# Varying an antibody Fv against a DksA-type zinc finger protein

The target is a DksA-type zinc finger protein from Photobacterium.

Target sequence: MTTSDKLYDQLQQRLEQEHGMLSRELKHEMLLNTLVPSATAIENAELSELIVMAKSSFIPNLFDLAARMERVDAAVCSVKLGMYGLCVDCEEEIALEDLEQDPAQPRCSSCREHSRYHHDS

Starting Fv, with VH and VL each numbered sequentially: VH: EVQLVQSGAEVKKPGASVKVSCKASGYNFDFQFMHWVRQAPGQGLEWIGYILPVSGSTTYRRKFQGRVTMTADTSTSTVYMELSSLRSEDTAVYYCAREDPKTDYIILDYWGQGTLVTVSS VL: DVQVTQSPSSLSASVGDRVTITCRSSQSALYSNGKNRLSWYLHKPGKAPQLLIYEASTRASGVPDRFSGSGSGTDFTLTISSLQPEDFATYYCQQDSEYIVTFGQGTKVEIK

Predicted structure:
């Protein structure tokens, strides 16, 4: 087992922990802002539906929360697909230092330079 | 080992404020909701509210809205609960309790040792 | 707000007795995933509360199997199949409707 393998396992653990926390917070904030009528409605909704609703609401802080949830959810999906740590644009490896700063980082430094004039995809 | 260690007992006069601390260890403090619950003499458990440390987001039971303030210091893994305009009926043991990370249900799996706050003239 | 009512408020029992405590919620705790958001806690004088049961019927780690939970929807039961000396405590059920925590008023179990 290499040092890189241990670091990737730790990053995956951090990702799963943040995913759970964001899901809990997003659901609660959407209920508080009456975007959904009840906790039962929250439970019946898919996470992707909740993210879209929150981003479309234009309520302060919900867009940022949902955008972060979306990034973290995408990173969790990449783990399940065996693609974690690969840039979504060019498929090159993302620097381990960048993943240690943000386990949900979707792009290598080169591709981030191109996106500095746009919102994250 | 998850541990929640609370500050010591306090004696206060009516009208004063009290600030109780809860230092957490053994888990990812930033992403786990922390709750406060109290028990007055001869009474049952009474939920006060919770805080998400990473964002500072709080929810308080309506009874305490306007009198309670919860804060978190992620650098010391410590949550604080401040209760103002103290009355004799605020005499109670105050507990911090961690929300279980494994579900998005509110399950309080680890509790601090309690802090006795006595309000008397 | 959701109201959670326990019965009885107190009871006296002997070591070895079967003890049953009920919890009724004004709002269903059953969700579409088939799980009930209902927990049970034990609280002894001078100690922190302790989680016993979550999701209505799942024992928390380290909880003896004499403790069991049952029920669904609005009506729930905690059963202690054979009461032990260390089981004298106050028991609380708890629901979290709409991310607001509500405890029952408690059931004190005393030795006869």
């Amino acid at each position: 087992m290499t040092t890189s393998d241990k670091l990737y396992d730790q990053l995956q653990q951090r990702l799963e922990q943040e995913h759970g926390m964001l899901s809990r917070e997003l659901k609660h904030e959407m209920l508080l802002n009456t975007l959904v009528p009840s906790a039962t409605a929250i439970e019946n909704a898919e996470l992707s539906e909740l993210i879209v609703m929150a981003k479309s609401s234009f309520i302060p802080n919900l867009f940022d929360l949902a955008a972060r949830m979306e990034r973290v959810d995408a990173a969790v999906c990449s783990v399940k697909l065996g693609m974690y740590g690969l840039c979504v644009d060019c498929e090159e490896e993302i620097a381990l230092e960048d993943l240690e700063q943000d386990p949900a980082q979707p792009r290598c430094s080169s591709c981030r330079e191109h996106s500095r004039y746009h919102h994250d995809s | 080992e998850v541990q929640l260690v609370q500050s010591g007992a306090e004696v206060k006069k009516p009208g004063a404020s009290v600030k109780v601390s809860c230092k957490a260890s053994g888990y990812n403090f930033d992403f786990q909701f922390m709750h406060w619950v109290r028990q007055a003499p001869g009474q049952g458990l009474e939920w006060i509210g919770y805080i998400l440390p990473v964002s500072g987001s709080t929810t308080y039971r309506r009874k305490f809205q306007g009198r309670v303030t919860m804060t978190a210091d992620t650098s010391t893994s410590t949550v604080y609960m401040e209760l103002s305009s103290l009355r004799s009926e605020d005499t109670a043991v105050y507990y911090c309790a961690r929300e279980d990370p494994k579900t998005d249900y509110i399950i309080l799996d680890y509790w601090g040792q309690g802090t006795l706050v006595t309000v008397s003239s | 707000d959701v109201q959670v009512t326990q019965s009885p408020s107190s009871l006296s029992a002997s070591v070895g007795d079967r003890v049953t405590i009920t919890c009724r919620s004004s709002q269903s705790a059953l969700y579409s995933n088939g799980k009930n958001r209902l927990s049970w806690y034990l609280h002894k004088p001078g100690k922190a509360p302790q989680l016993l049961i979550y999701e209505a019927s799942t024992r928390a780690s380290g909880v003896p199997d004499r403790f069991s939970g049952s029920g669904s929807g609005t009506d729930f039961t905690l059963t202690i199949s054979s009461l032990q000396p260390e089981d004298f405590a106050t028991y609380y059920c708890q629901q979290d409707s709409e991310y607001i925590v509500t405890f029952g008023q408690g059931t004190k179990v005393e030795i006869k």

All structures and binding outcomes here are computed estimates, and none has been measured.

## The VL CDR3 edge and the VH loops

The first variant carries VL E98L, replacing a glutamate that rests against target L31. With this change, predicted affinity falls, and the starting design stays. The variant cannot be placed on the target with confidence, so its contacts offer no explanation.

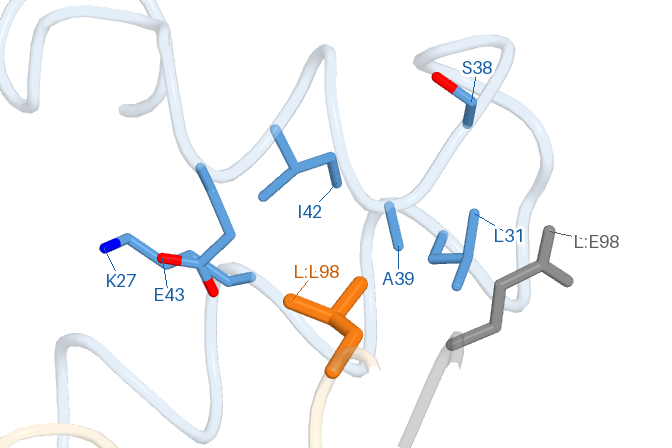
VL E98L near target K27, L31, A39 and E43, with the old side chain gray, the new one orange and target residues blue. Each close-up shows one of several predicted models, with close polar atoms joined by dashes; the text counts only contacts that most of the models share.

The next variant combines VH L52N and VH P101V. The leucine lies against target M21 and E25, while the proline has no steady contact. Predicted recognition improves over the start, and both changes are carried forward. VH N52 only grazes the leucine's partners, VH V101 meets target G20 and M21, and VH N28 loses a hydrogen bond to target Q17. Valine may fill the space beside the small glycine, but neither change is tested alone.

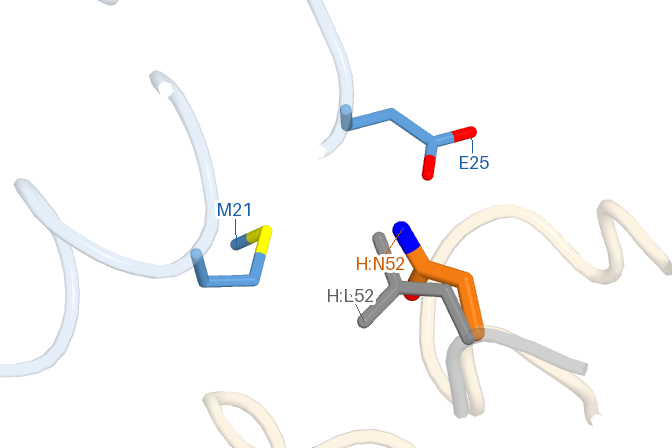
VH L52N beside target M21 and E25.

## Around target R24 and H28

VH I106L alters a CDR3 residue that leans on target R24. Introducing it lowers predicted affinity relative to the best design so far, so isoleucine stays. Leucine touches the same arginine, and the contacts do not explain the loss.

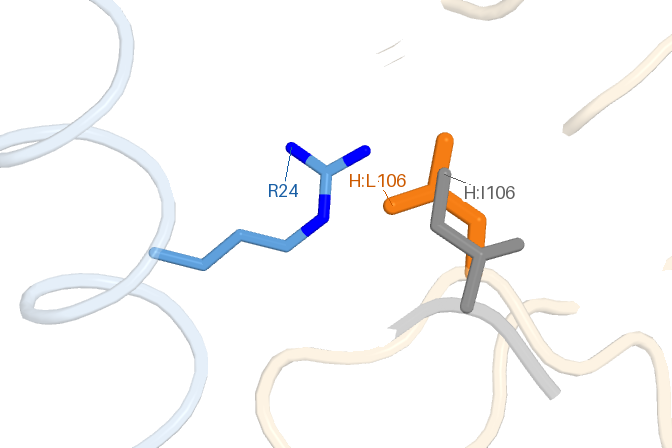
VH I106L beside target R24.

VL Y99H replaces a CDR3 tyrosine lying against target R24 and H28. Its effect on predicted binding is strongly detrimental, and tyrosine is kept. No reliable bound structure emerges. The smaller, more polar histidine may cover these side chains less well than a tyrosine ring does.

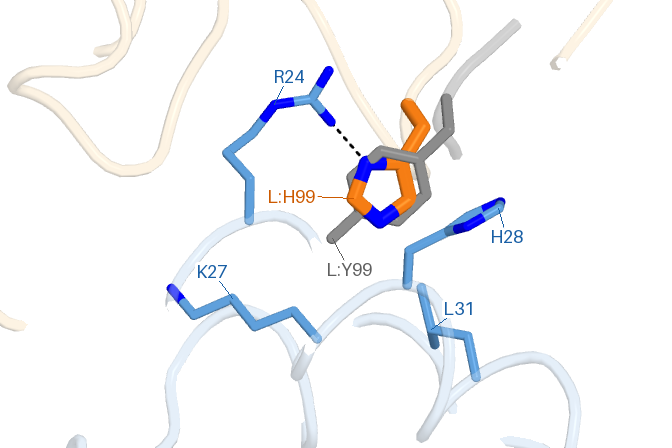
VL Y99H with target R24, K27, H28 and L31.

## The helical face around target M21

VH F31Y and VL E98A come together. The CDR1 phenylalanine contacts target Q17, E18 and M21, and the glutamate contacts target L31 and A39. Once both are introduced, the modelled interaction is about as strong as before, and neither is adopted. Of the phenylalanine's partners, tyrosine keeps only target Q17, while alanine hardly reaches the target. Unless the changes offset each other, the charge at VL 98 seems dispensable.

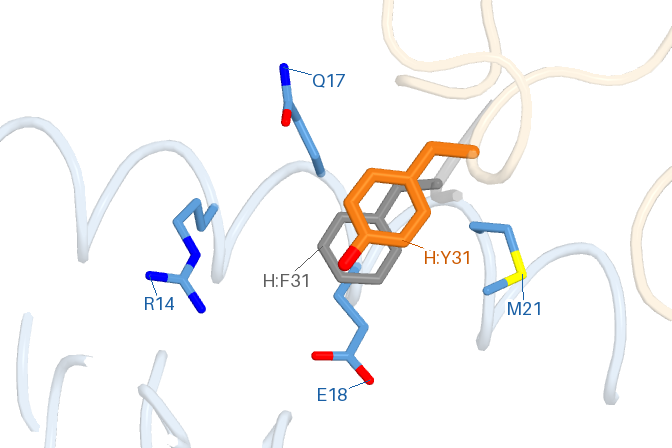
VH F31Y with target R14, Q17, E18 and M21.

VH F33N exchanges a CDR1 ring that sits against target M21, R24 and E25 for a short amide. With the binder modified this way, predicted affinity falls steeply, and phenylalanine stays. The variant's placement is uncertain, but asparagine is probably too small and polar to cover the methionine and the hydrocarbon stems of its charged neighbors.

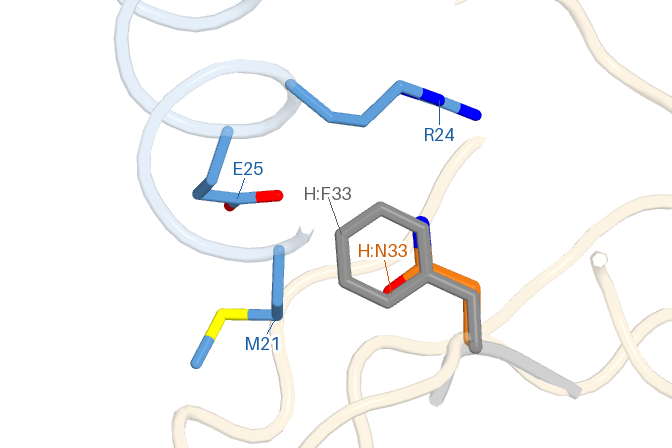
VH F33N laid onto the earlier design's pose, with target M21, R24 and E25.

VH V54W enlarges a CDR2 residue that makes no consistent contact. In this variant, predicted recognition is better than in the best design so far, and the change is kept. Tryptophan reaches target M21, L22 and L65. Its broad ring likely buries a hydrophobic patch that valine is too short to cover.

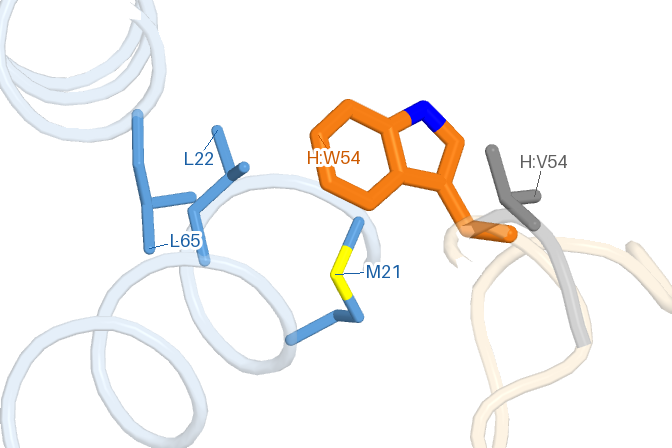
VH V54W with target M21, L22 and L65.

VH Q32F replaces a CDR1 glutamine that only brushes target Q17. Introducing it raises predicted affinity, and it is carried forward. The phenylalanine settles against target Q17. Even a polar side chain offers methylene groups and a flat amide for a ring to lie on, which may account for the gain.

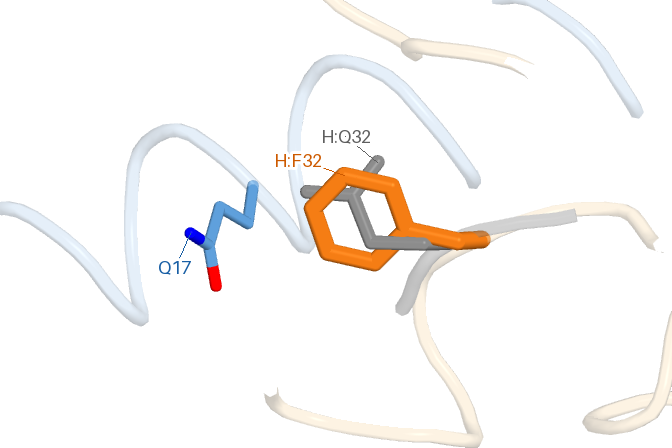
VH Q32F beside target Q17.

## VH CDR2 beside target L22 and L65

VH W54Y swaps the tryptophan covering target M21, L22 and L65 for another aromatic residue. The effect on predicted binding is roughly neutral, and tryptophan stays. Tyrosine touches only target M21, and VH V101 loses its own contact with that methionine. This suggests that an aromatic ring on target M21 supplies much of the benefit here, with the two leucines mattering less.

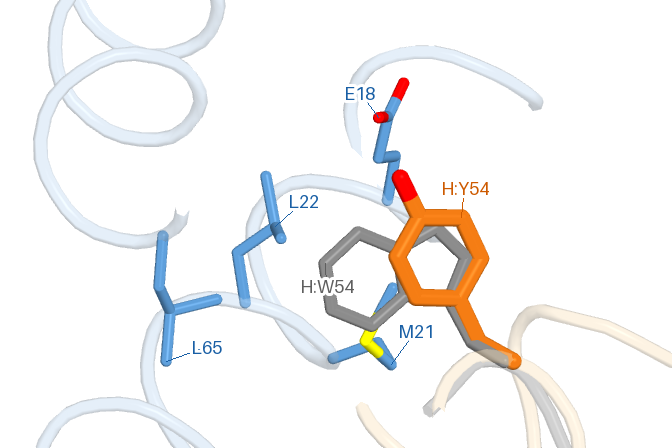
VH W54Y with target E18, M21, L22 and L65.

Next door, VH S55Y replaces a serine that hydrogen-bonds to target E25. Once it is introduced, the predicted strength of the interaction persists largely unaltered, so serine is retained. Tyrosine gives up that bond and spreads over target M21, L22, E25 and L65, and VH T59 gains a hydrogen bond to target H28. However, VH W54 loses target L22 and L65, and VH N52 loses target E25. The neighboring rings appear to compete for one patch, so the new contacts largely replace existing ones.

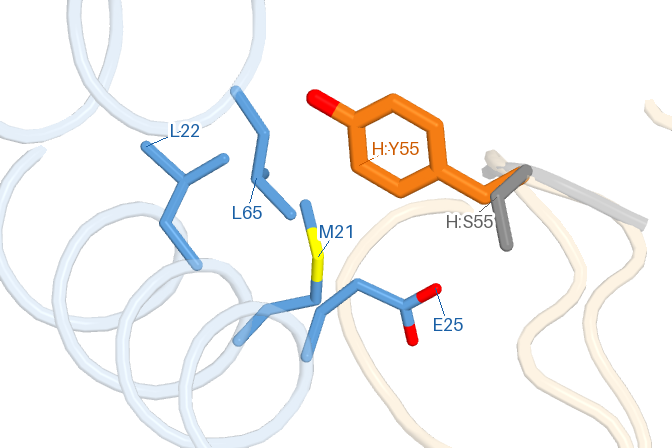
VH S55Y with target M21, L22, E25 and L65.

## From target Q17 to H28

VH N28D is paired with VL Y99H. In the best design so far, the CDR1 asparagine again hydrogen-bonds to target Q17, and the tyrosine contacts target R24, H28 and L31. With these changes, predicted affinity falls, and both are dropped. VH D28 only skims target R14 and Q17, and VH F31 loses target M21. VL H99 stays against target R24 and H28 and hydrogen-bonds to the arginine, but no longer reaches target L31. The earlier histidine variant makes VL Y99H a plausible cause, although the share of each change is unknown.

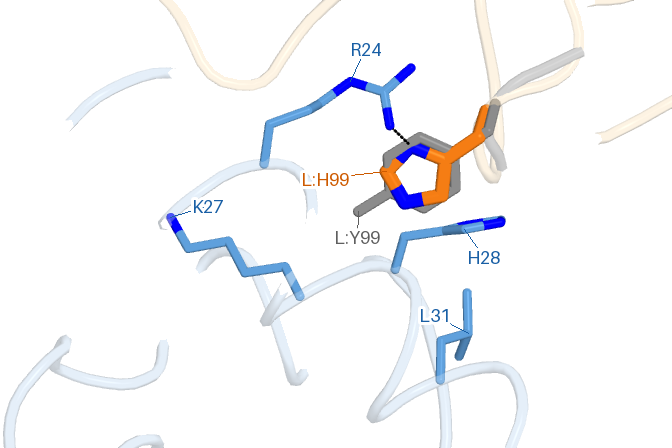
VL Y99H with target R24, K27, H28 and L31.

VH I106D puts an acid in place of the isoleucine, which by now only grazes target R24. In this variant, predicted recognition is poorer than in the best design so far, and isoleucine remains. Aspartate forms a salt bridge with target R24, but VH D104 comes close to the like-charged target E43, and VH F33 loses target M21. VL S32 trades its contact with target E43 for a hydrogen bond to target N44. The salt bridge may not repay these shifts and the cost of stripping water from a charge. Since leucine also fares worse, isoleucine's particular shape may help support the loop.

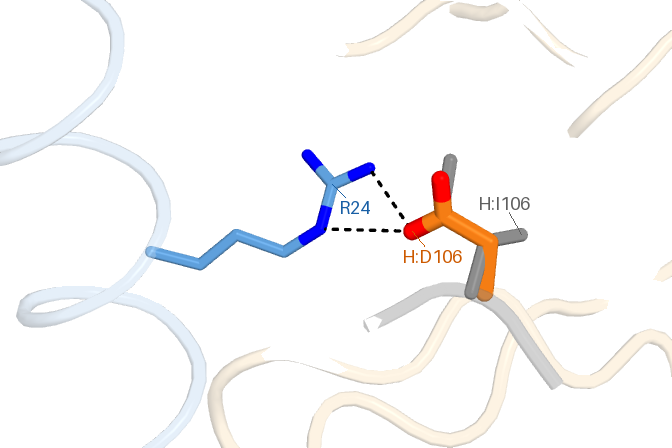
VH I106D beside target R24.

VH F31Y now appears alone, at a phenylalanine that touches target R14, Q17, E18 and M21. Introducing it leaves predicted affinity about the same, and phenylalanine is kept. Tyrosine holds all those contacts except target M21, so either ring seems to serve.

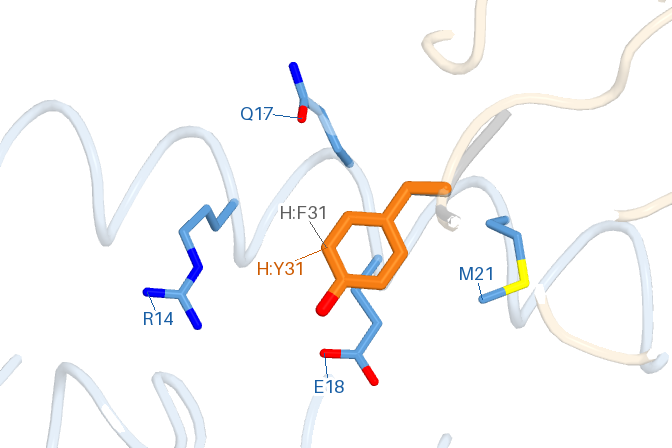
VH F31Y with target R14, Q17, E18 and M21.

VH Y50N is combined with VL S97E. The CDR2 tyrosine hydrogen-bonds to target R24 and H28, while the CDR3 serine has no lasting contact. Their joint effect on predicted binding is favorable, and both are kept. VH N50 scarcely meets target R24, and VL E97 only brushes target A39. Elsewhere, VH N52 gains contact with target M21 as VH F33 loses it, VL E98 gains target L31, and VL Y99 gains target K27. The loops may settle more comfortably around the target, but neither change can be credited separately.

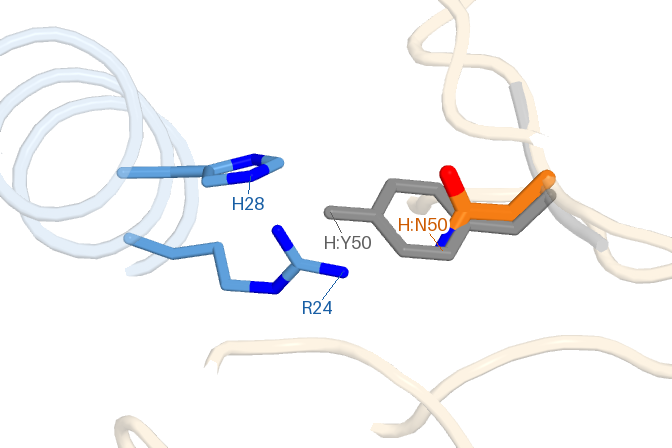
VH Y50N with target R24 and H28.

## The whole interface

The best design overall carries VH Q32F, Y50N, L52N, V54W and P101V, together with VL S97E. It is predicted to bind far better than the start, and its interface is modelled with confidence.

Its sequence: VH: EVQLVQSGAEVKKPGASVKVSCKASGYNFDFFFMHWVRQAPGQGLEWIGNINPWSGSTTYRRKFQGRVTMTADTSTSTVYMELSSLRSEDTAVYYCAREDVKTDYIILDYWGQGTLVTVSS VL: DVQVTQSPSSLSASVGDRVTITCRSSQSALYSNGKNRLSWYLHKPGKAPQLLIYEASTRASGVPDRFSGSGSGTDFTLTISSLQPEDFATYYCQQDEEYIVTFGQGTKVEIK

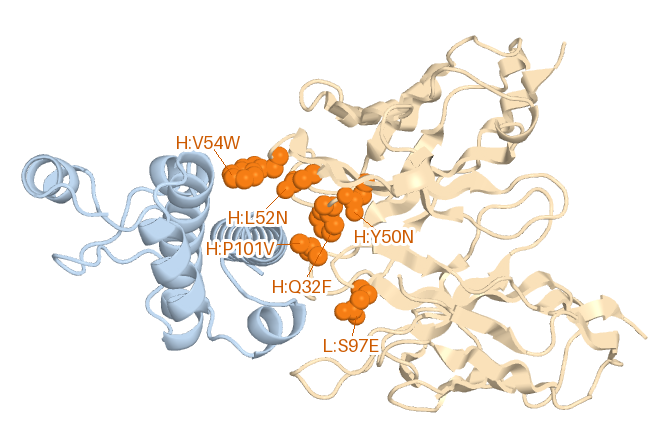
The whole final complex, with the target pale blue, the binder pale orange and side chains that differ from the start as orange spheres.

The predictions favor aromatic and nonpolar side chains along the target's helical face from Q17 to L31. These include phenylalanine or tyrosine at VH 31, phenylalanine at VH 32 against target Q17, and tryptophan or tyrosine at VH 54 over target M21. The rings of VH F33 and VL Y99, both against target R24, look the most important to preserve. Asparagine at VH 52 with valine at VH 101, and asparagine at VH 50 with glutamate at VL 97, are supported only as pairs.

Polar contacts complete the modelled interface. VH E99, VH D104 and VL R37 form salt bridges with target R24, K27 and E43 respectively, though no variant tests them. VH N28 hydrogen-bonds to target Q17, and VH N52, S55 and S57 to target E25.

The predictions disfavor smaller polar residues at VH 33 and VL 99, leucine at VL 98, and leucine or aspartate in place of VH I106. They also show no gain from adding a ring at VH 55 when VH W54 already covers the nearby hydrophobic patch.